The target is GrlR, a T3SS negative regulator from Propionispira.

Target sequence: MEKSLWSVDFHSHDLSFGSGIVAFIENTVVGGDLSFYYVGTYSEKNDELSATVTITQFSPGISVFGQLKECTVIITGKRENSKISFSGYVDQHPELEVVAYMEKLTNI

Starting nanobody, numbered sequentially along the chain: DVQLQESGGGLVQAGGSLRLSCAASGSIDDFNVMGWWRQAPGKEREFVARITKGGDIDLADSVKGRFTISIDSAENTLALQMNRLKPEDTAVYYCFAFRFRRYWGQGTQVTVSS

Modelled complex:
């Protein structure tokens, strides 16, 4: 996947919530929003992305993860041109679903 | 839509062994993650083991050295070999798979008598 910067909109069944920025750099994915930063790895095959991302709180705020300050999310995404749809679950809490929509902002 | 079917549960004496199997209606090699979770009476569901598409394996500390997880692509099944079973291993064991959606089996009862 090309080095690039993307917007991300997070959705949960219980809450509609915020957006952030994500960068893909080689095999690494990094990003953040107002309250959390993201660090993980990803791979791509045939427009399907797989990622394992650790999400860590760095400032007070409300998130889809409630009281969790740090969690790992297991994610599968599908890319269609400049858009990616992600769905996943929290590693230790598979009842907690994460859905995200991403749009490409620029190449790096 | 994918369906998962567990088999191989039953009653066993402490120190014994059981092998659980999970058959998938779709190709088992397409899932990013497959694994086993268990739920004992009066407790929350807990992680047991998982295997990723890349072959990475993770096991709960409580089962390391006793349980082995594997995929048989030819039979299109996920397996959990459970050795040196203890009464605290008594639970309903659920097959789990993930690709875009979470898929759960119906569960199979494992009972370990002391």
């Amino acid at each position: 996947m090309e080095k690039s910067l993307w917007s991300v909109d997070f959705h949960s069944h219980d809450l509609s919530f915020g957006s952030g920025i994500v960068a893909f750099i080689e095999n690494t994915v990094v990003g953040g929003d107002l309250s959390f930063y993201y660090v993980g790895t990803y791979s791509e095959k045939n427009d399907e992305l797989s990622a394992t991302v650790t999400i860590t709180q760095f400032s007070p705020g409300i998130s889809v993860f409630g009281q969790l300050k740090e969690c790992t999310v297991i994610i599968t995404g599908k890319r269609e041109n400049s858009k990616i749809s992600f769905s996943g679950y929290v590693d230790q809490h598979p009842e907690l679903e994460v859905v995200a929509y991403m749009e490409k902002l620029t190449n790096i | 839509d994918v369906q998962l079917q567990e088999s191989g549960g039953g009653l066993v004496q402490a120190g014994g062994s059981l092998r659980l199997s999970c058959a998938a209606s779709g190709s088992i090699d397409d899932f990013n993650v497959m694994g086993w979770w268990r739920q004992a009476p009066g407790k929350e569901r807990e992680f047991v083991a998982r295997i990723t598409k890349g072959g990475d394996i993770d096991l709960a500390d409580s089962v390391k050295g006793r349980f082995t997880i594997s995929i048989d692509s030819a039979e299109n099944t996920l397996a959990l070999q459970m050795n040196r079973l203890k009464p605290e291993d008594t639970a309903v064991y659920y097959c789990f798979a993930f690709r875009f959606r979470r898929y759960w089996g119906q569960g199979t009862q494992v009972t370990v008598s002391s």

Every structure and binding outcome here comes from computation rather than experiment.

## Trial 1: Asn32Ser and Phe98Trp

Our model estimates that Asn32Ser with Phe98Trp diminishes binding. The edits shorten a polar side chain in CDR1 and enlarge an aromatic one in CDR3. Neither the starting design nor this variant has a reliable pose on the target, so no contacts can explain the difference. The starting design remains the parent sequence.

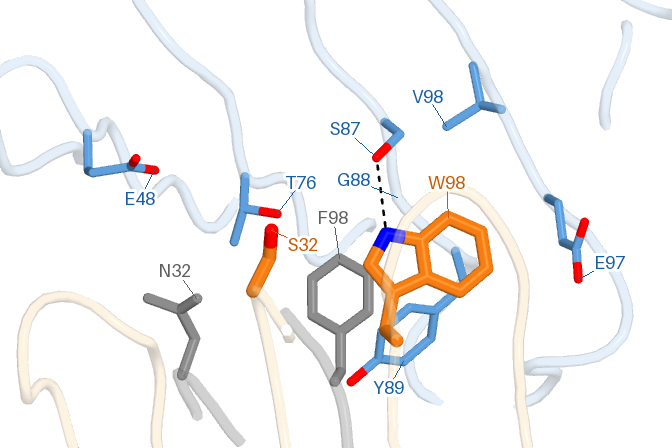
Phe98Trp and Asn32Ser near target Glu48, Thr76 and Tyr89, with old side chains gray, new ones orange and target residues blue. Only one of the repeated predictions is pictured each time, with dashes for its possible hydrogen bonds; a bond that most other predictions lack is treated as absent in the text.

## Trial 2: Asn32Ser and Arg102Met

Swap in Asn32Ser and Arg102Met, and the nanobody ends up a weaker predicted binder. Methionine keeps a long, flexible side chain at CDR3 position 102 but removes its positive charge. The placement stays uncertain, leaving the cause open, and both edits are dropped.

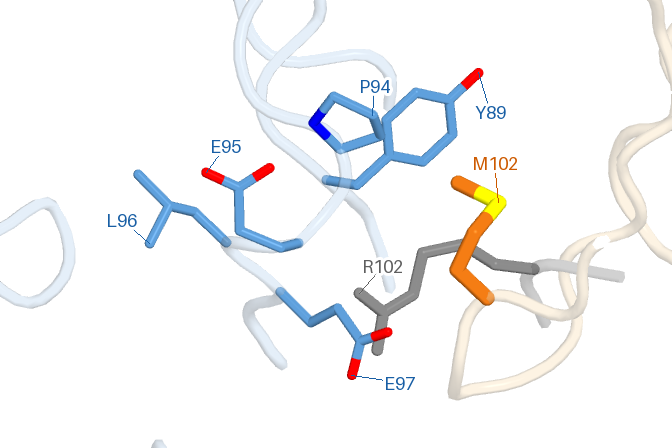
Arg102Met with target Tyr89, Pro94, Glu95 and Glu97.

## Trial 3: Phe98Trp and Arg102Ser

In terms of binding the target, Phe98Trp with Arg102Ser is expected to make the binder inferior to the parent sequence. Serine gives up both the charge and the reach of arginine. Again there is no dependable pose to interpret, and the parent sequence stands.

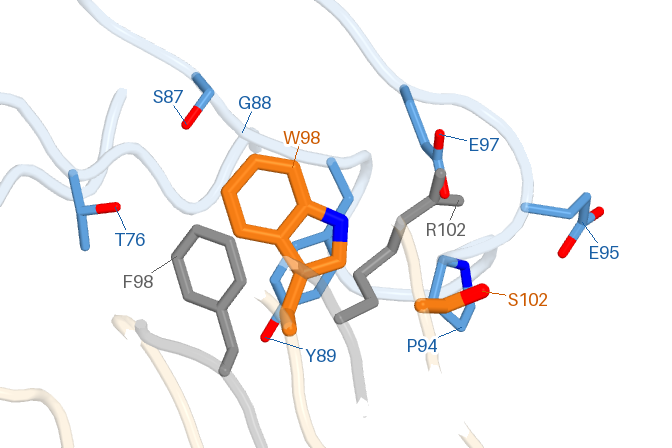
Phe98Trp and Arg102Ser with target Thr76, Tyr89, Pro94 and Glu97.

## Trial 4: Phe100Gln

Our model estimates that Phe100Gln reduces binding. This lone edit replaces a CDR3 aromatic ring with a polar amide. The ring may offer useful nonpolar surface, though no trustworthy pose shows where it would sit. The binder keeps Phe100.

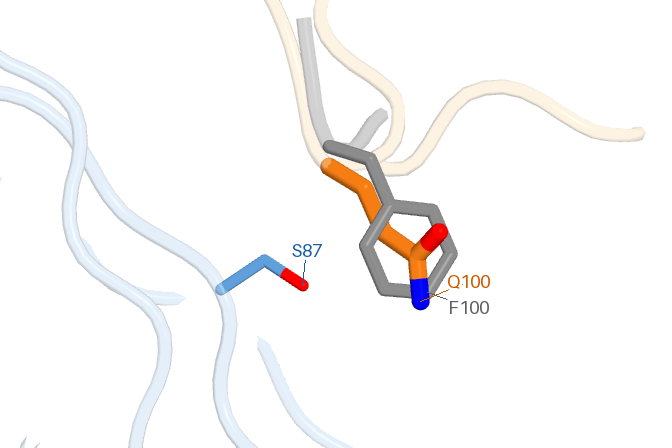
Phe100Gln near target Ser87, with the old binder overlaid on the new pose.

## Trial 5: Asn32Leu and Arg99Gly

Introduce Asn32Leu and Arg99Gly, and predicted binding ends up weaker. Leucine removes a hydrogen-bonding group from CDR1, while glycine removes a charge from CDR3 and loosens its backbone. With the docking still unresolved, neither effect can be singled out. The pair is discarded.

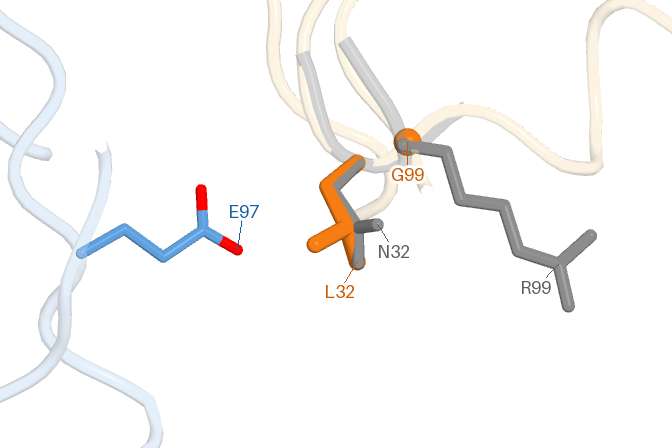
Asn32Leu and Arg99Gly with target Glu97, the old binder overlaid on the new pose.

## Trial 6: Phe98Trp and Arg102Lys

For binding the target, Phe98Trp with Arg102Lys is predicted to make the binder superior to the parent sequence. A well-defined pose now appears. The binder's Trp98 lies against target strand residues Ser87, Gly88, Tyr89 and Glu97 and hydrogen-bonds to target Thr76. Its Lys102 forms a salt bridge with target Glu97 and a hydrogen bond to the backbone of target Pro94, in a loop.

A broad indole plausibly suits the surface over target Gly88, which has no side chain in the way. Yet Trp98 did not help in trials 1 and 3, so the gain may depend on its pairing with lysine. Both edits enter the parent sequence.

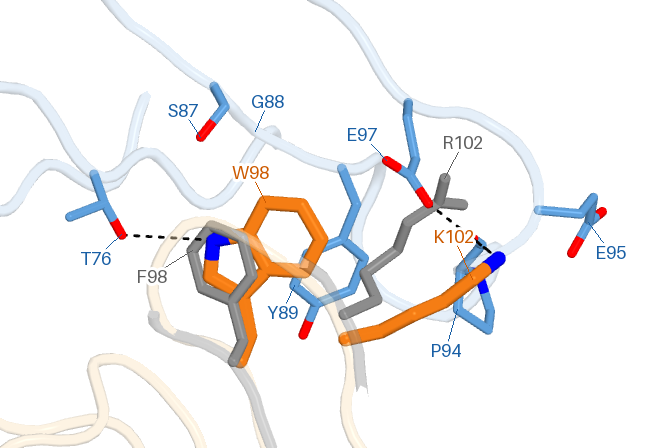
Phe98Trp and Arg102Lys with target Thr76, Gly88, Tyr89, Pro94 and Glu97.

## Trial 7: Asn32His and Arg50Tyr

Our model estimates that Asn32His with Arg50Tyr sharply diminishes binding. In the parent sequence, Asn32 hydrogen-bonds to target Ser50, Thr76 and the Ile75 backbone, while Arg50 in CDR2 forms a salt bridge with target Asp91. The variant has no reliable pose. Histidine may fit the polar site poorly, and tyrosine cannot make the salt bridge, but their effects are inseparable here. Neither is kept.

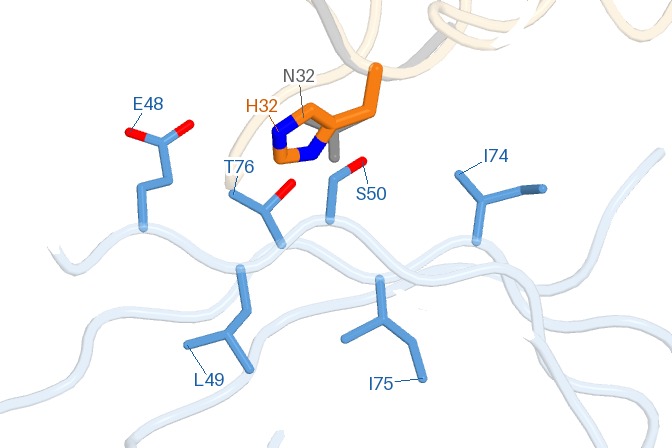
Asn32His with target Ser50, Ile75 and Thr76, the variant overlaid on the earlier design's pose.

## Trial 8: Phe96Tyr and Trp98Phe

Swap in Phe96Tyr and Trp98Phe, and the nanobody ends up a much weaker predicted binder. The parent's Phe96, in CDR3, rests against target Tyr89 and Pro94, where an added hydroxyl might be hard to accommodate. At binder position 98, phenylalanine has less surface than tryptophan and no ring NH to donate to target Thr76. Either change could account for the pose becoming uncertain, and both are rejected.

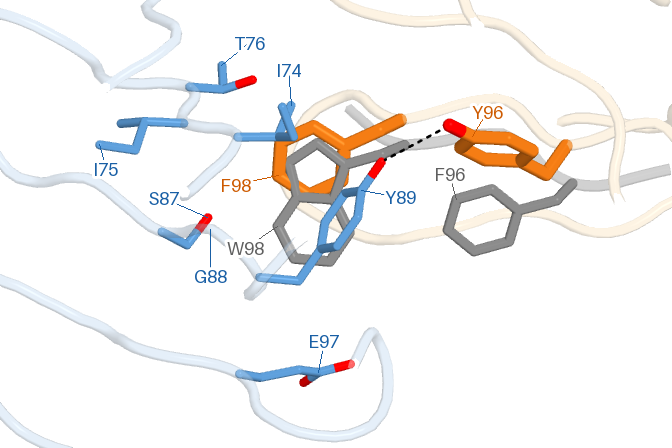
Trp98Phe and Phe96Tyr with target Thr76, Gly88, Tyr89 and Glu97.

## Trial 9: Asn32Ser and Arg50Glu

In terms of binding the target, Asn32Ser with Arg50Glu is expected to make the binder far superior to the parent sequence. The binder's Ser32 preserves the hydrogen bonds to target Ser50, Thr76 and the Ile75 backbone, while shedding asparagine's packing against Thr76. The binder's Trp98 gains a hydrogen bond to the target Ser87 backbone, so the smaller serine may let the loops settle more closely.

The contacts do not explain a benefit from binder Glu50, which trades the salt bridge with target Asp91 for a close approach of negative charges. Nor can serine take sole credit, having appeared without success in trials 1 and 2. The pair is carried forward.

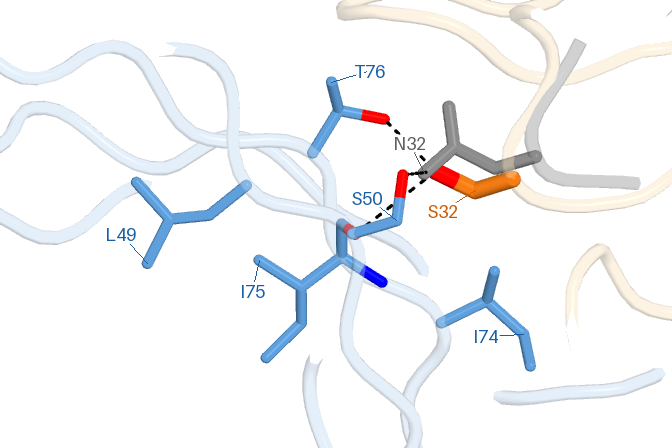
Asn32Ser with target Ser50, Ile74, Ile75 and Thr76.

## Trial 10: Glu50Asp and Phe96Trp

Our model estimates that Glu50Asp with Phe96Trp greatly reduces binding. Aspartate shortens the CDR2 side chain but retains the charge that faced target Asp91. Tryptophan may be too large for the space that binder Phe96 occupies against target Tyr89 and Pro94. No dependable pose remains to distinguish these possibilities, and the parent sequence is unchanged.

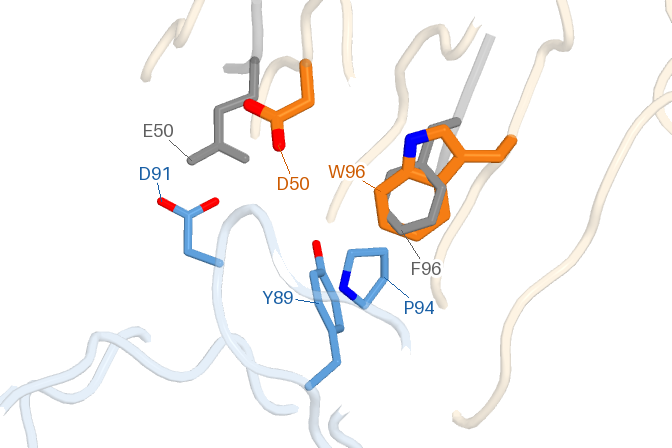
Phe96Trp and Glu50Asp with target Tyr89, Asp91 and Pro94.

## Trial 11: Arg99Lys

Make the Arg99Lys edit, and predicted binding ends up much weaker. The salt bridge from this CDR3 position to target Glu48 survives, and binder Lys102 even gains packing against target Pro94. Elsewhere, however, the binder's Ser32 and Trp98 lose their hydrogen bonds to the backbones of target Ile75 and Ser87, respectively, and its Val33 leaves target Tyr89.

Charge alone is evidently insufficient. Arginine's longer reach and flat guanidinium group may hold the loops in a position that supports these other contacts. The binder keeps Arg99.

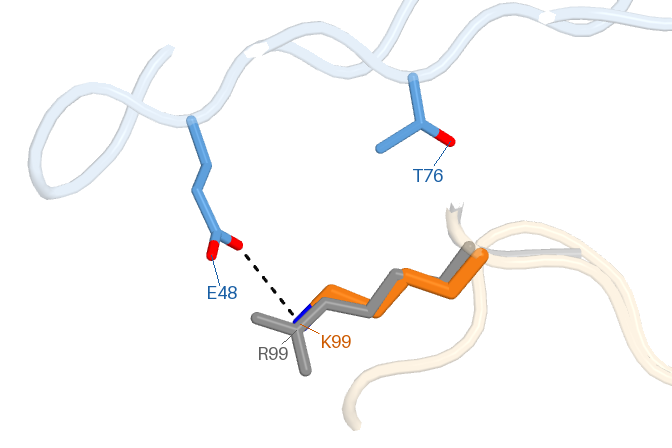
Arg99Lys with target Glu48 and Thr76.

## Trial 12: Val33Trp and Arg101Lys

For binding the target, Val33Trp with Arg101Lys is predicted to make the binder far inferior to the parent sequence. The parent's Val33, in CDR1, sits against target Ile74 and Tyr89, whereas its Arg101, in CDR3, has no consistent target contact. Crowding by tryptophan is therefore the likelier reason the pose becomes unreliable, although it is not tested alone. Both edits are dropped.

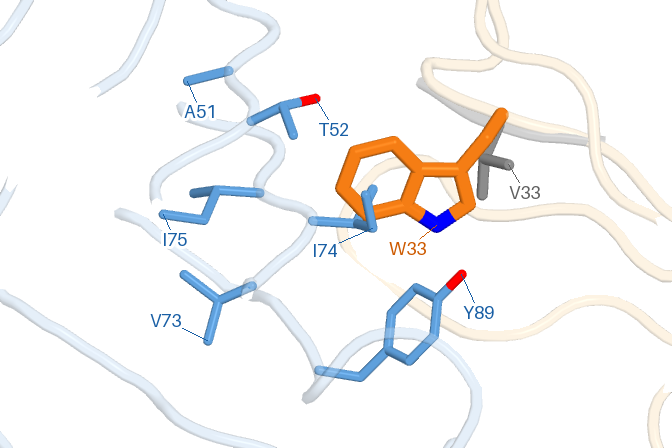
Val33Trp with target Thr52, Ile74 and Tyr89, the variant overlaid on the earlier design's pose.

## Trial 13: Lys53Ser

Our model estimates that Lys53Ser diminishes binding. The binder's Lys53, in CDR2, hydrogen-bonds to target Ser50, while its replacement only grazes target Ser43 and Ser50. Serine can form hydrogen bonds, but it is probably too short to do so from here. Lysine stays.

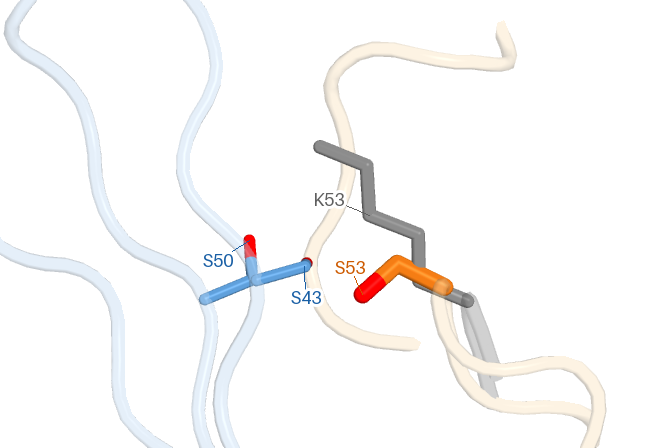
Lys53Ser with target Ser43 and Ser50.

## Trial 14: Phe96Trp and Trp98Tyr

Swap in Phe96Trp and Trp98Tyr, and the nanobody ends up a far weaker predicted binder, with no settled pose. Both positions remain aromatic, but their shapes change. Tryptophan adds bulk where the parent meets target Tyr89 and Pro94. Tyrosine may be unable to reproduce the indole's fit over target Gly88 or its hydrogen bonds to target Thr76 and the Ser87 backbone. Neither edit is retained.

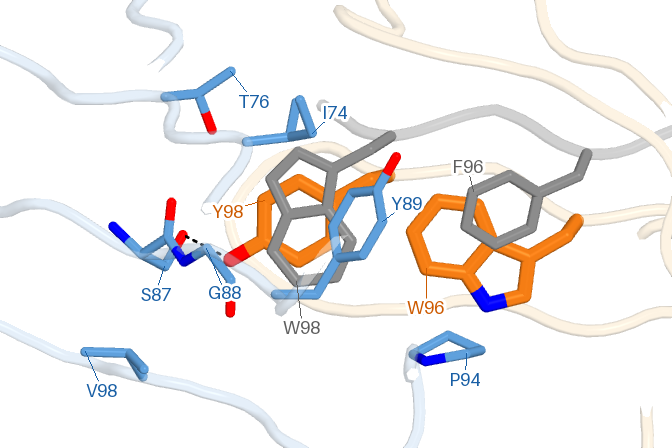
Trp98Tyr and Phe96Trp with target Thr76, Ser87, Tyr89 and Pro94.

## Trial 15: Ser32Gly and Arg99Glu

In terms of binding the target, Ser32Gly with Arg99Glu is expected to leave the binder well below the parent sequence. Glycine removes the hydroxyl at the site formed by target Ser50, Ile75 and Thr76. Glutamate replaces the salt-bridge partner of target Glu48 with a like charge. Either could explain the loss of a defined pose, and the pair is discarded.

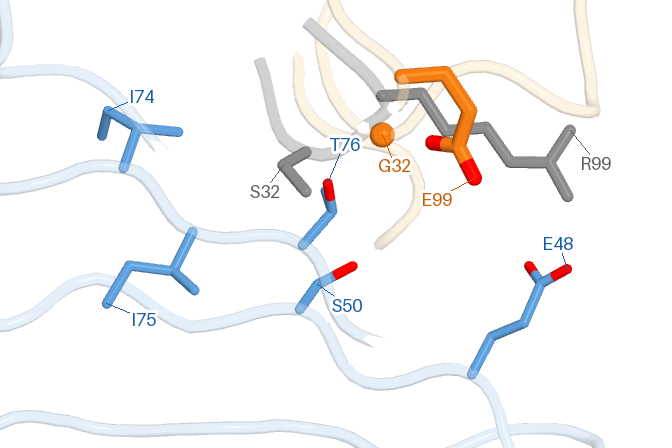
Ser32Gly and Arg99Glu with target Glu48, Ser50, Ile75 and Thr76.

## Trial 16: Val33Ala

Our model estimates that Val33Ala greatly boosts binding. Valine touches target Ile74 and Tyr89, while alanine keeps only the Ile74 contact. Since this is the sole edit, the gain belongs to it despite the lost packing. Valine's branched side chain may hold CDR1 off the target's strands, with a methyl group allowing a closer fit. That reading also suits the result with tryptophan in trial 12. Ala33 joins the parent sequence.

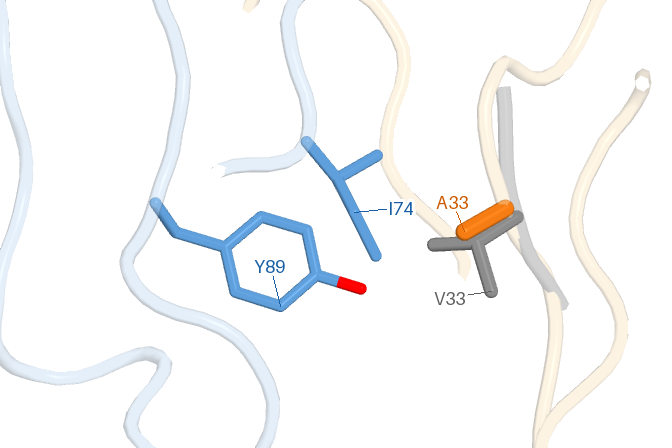
Val33Ala with target Ile74 and Tyr89.

## Trial 17: Glu50Met and Phe96Ile

Introduce Glu50Met and Phe96Ile, and predicted binding ends up much weaker. In the current parent, Glu50 hydrogen-bonds to target Tyr89 while still lying near target Asp91, and Phe96 contacts target Tyr89 and Pro94. The variant adopts a different pose, in which its Met50 merely brushes target His11 and Phe17 and its Ile96 has no lasting contact.

Both edits remove partners of target Tyr89, which may help anchor the parent's pose. Removing the like charge does not make up for the loss, and neither edit is kept.

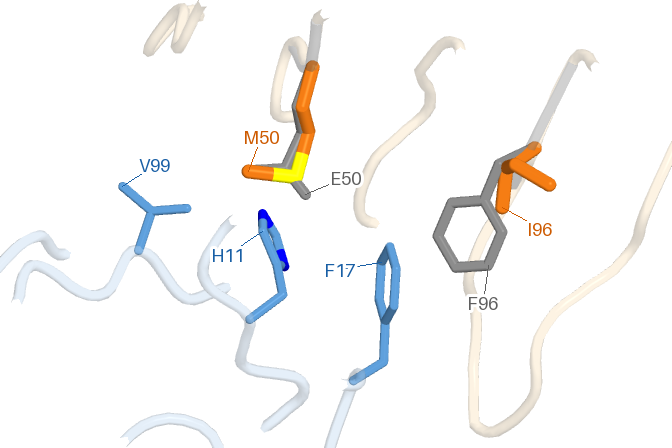
Glu50Met and Phe96Ile with target His11, Phe17 and Val99, the old binder overlaid on the new pose.

## Trial 18: Ala33Tyr

For binding the target, Ala33Tyr is predicted to make the binder far inferior to the parent sequence. A large ring replaces the methyl group beside target Ile74, and the placement becomes uncertain. Together with the valine and tryptophan results, this suggests there is very little room here. The binder keeps Ala33.

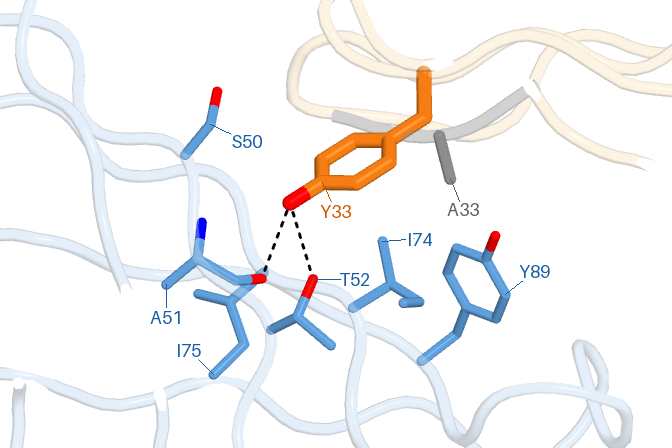
Ala33Tyr with target Thr52, Ile74 and Tyr89.

## Trial 19: Ser32Leu and Arg99Gly

Our model estimates that Ser32Leu with Arg99Gly sharply reduces binding. Leucine's side chain cannot hydrogen-bond to target Ser50, Thr76 or the Ile75 backbone, and glycine cannot form a salt bridge with target Glu48. As with the same residues in trial 5, there is no reliable pose and no way to divide the blame. The parent sequence stands.

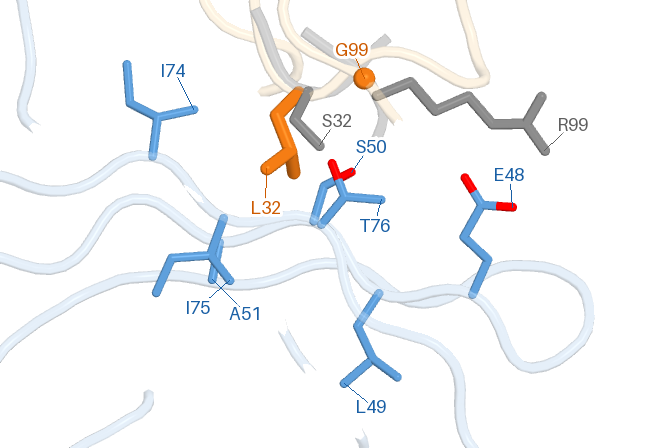
Ser32Leu and Arg99Gly with target Glu48, Ser50, Ile75 and Thr76, the variant overlaid on the earlier design's pose.

## The resulting design

The best design comes from trial 16 and carries Asn32Ser, Val33Ala, Arg50Glu, Phe98Trp and Arg102Lys. It has a confidently modelled interface and is predicted to bind far better than the starting nanobody.

Final sequence: DVQLQESGGGLVQAGGSLRLSCAASGSIDDFSAMGWWRQAPGKEREFVAEITKGGDIDLADSVKGRFTISIDSAENTLALQMNRLKPEDTAVYYCFAWRFRKYWGQGTQVTVSS

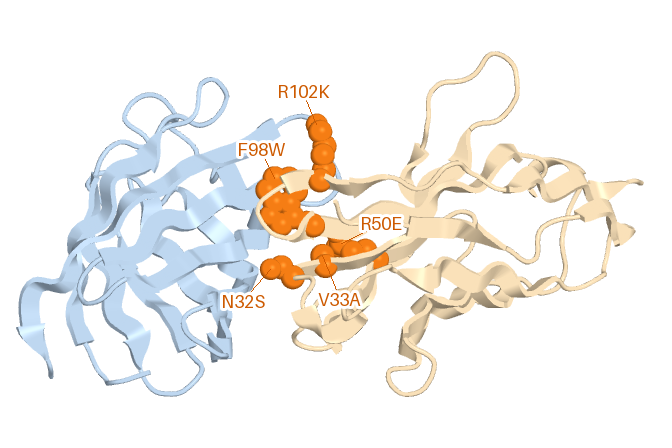
The whole final complex, with the target pale blue, the binder pale orange and side chains that differ from the start as orange spheres.

## What this target wants

The predictions favor an aromatic CDR3 lying across the target's strands. Binder Phe96 meets target Tyr89 and Pro94, and binder Trp98 covers target Ser87 through Tyr89. Binder Phe100 rests against target Glu48 and Thr76 through Lys78, with its backbone hydrogen-bonding to target Thr76 and Ser87. Positive charges flank these rings, with arginine at binder position 99 for target Glu48 and lysine at 102 for target Glu97.

In CDR1, the predictions favor small residues: serine at 32 for hydrogen bonds to target Ser50, Thr76 and the Ile75 backbone, and alanine at 33 against target Ile74. In CDR2, they favor the reach of Lys53 toward target Ser50 and accept Glu50 as a partner for target Tyr89, despite the target's nearby Asp91. The target's Gln92–Pro94 loop also meets binder Trp37, Phe47 and Asp58, none of which was varied.

The clearest things to avoid are bulk at binder position 33, lysine at 99, a short side chain at 53 and glutamine in place of the ring at 100. Replacing Phe96, Trp98 or Ser32 is also predicted to be costly, though that evidence comes only from paired edits.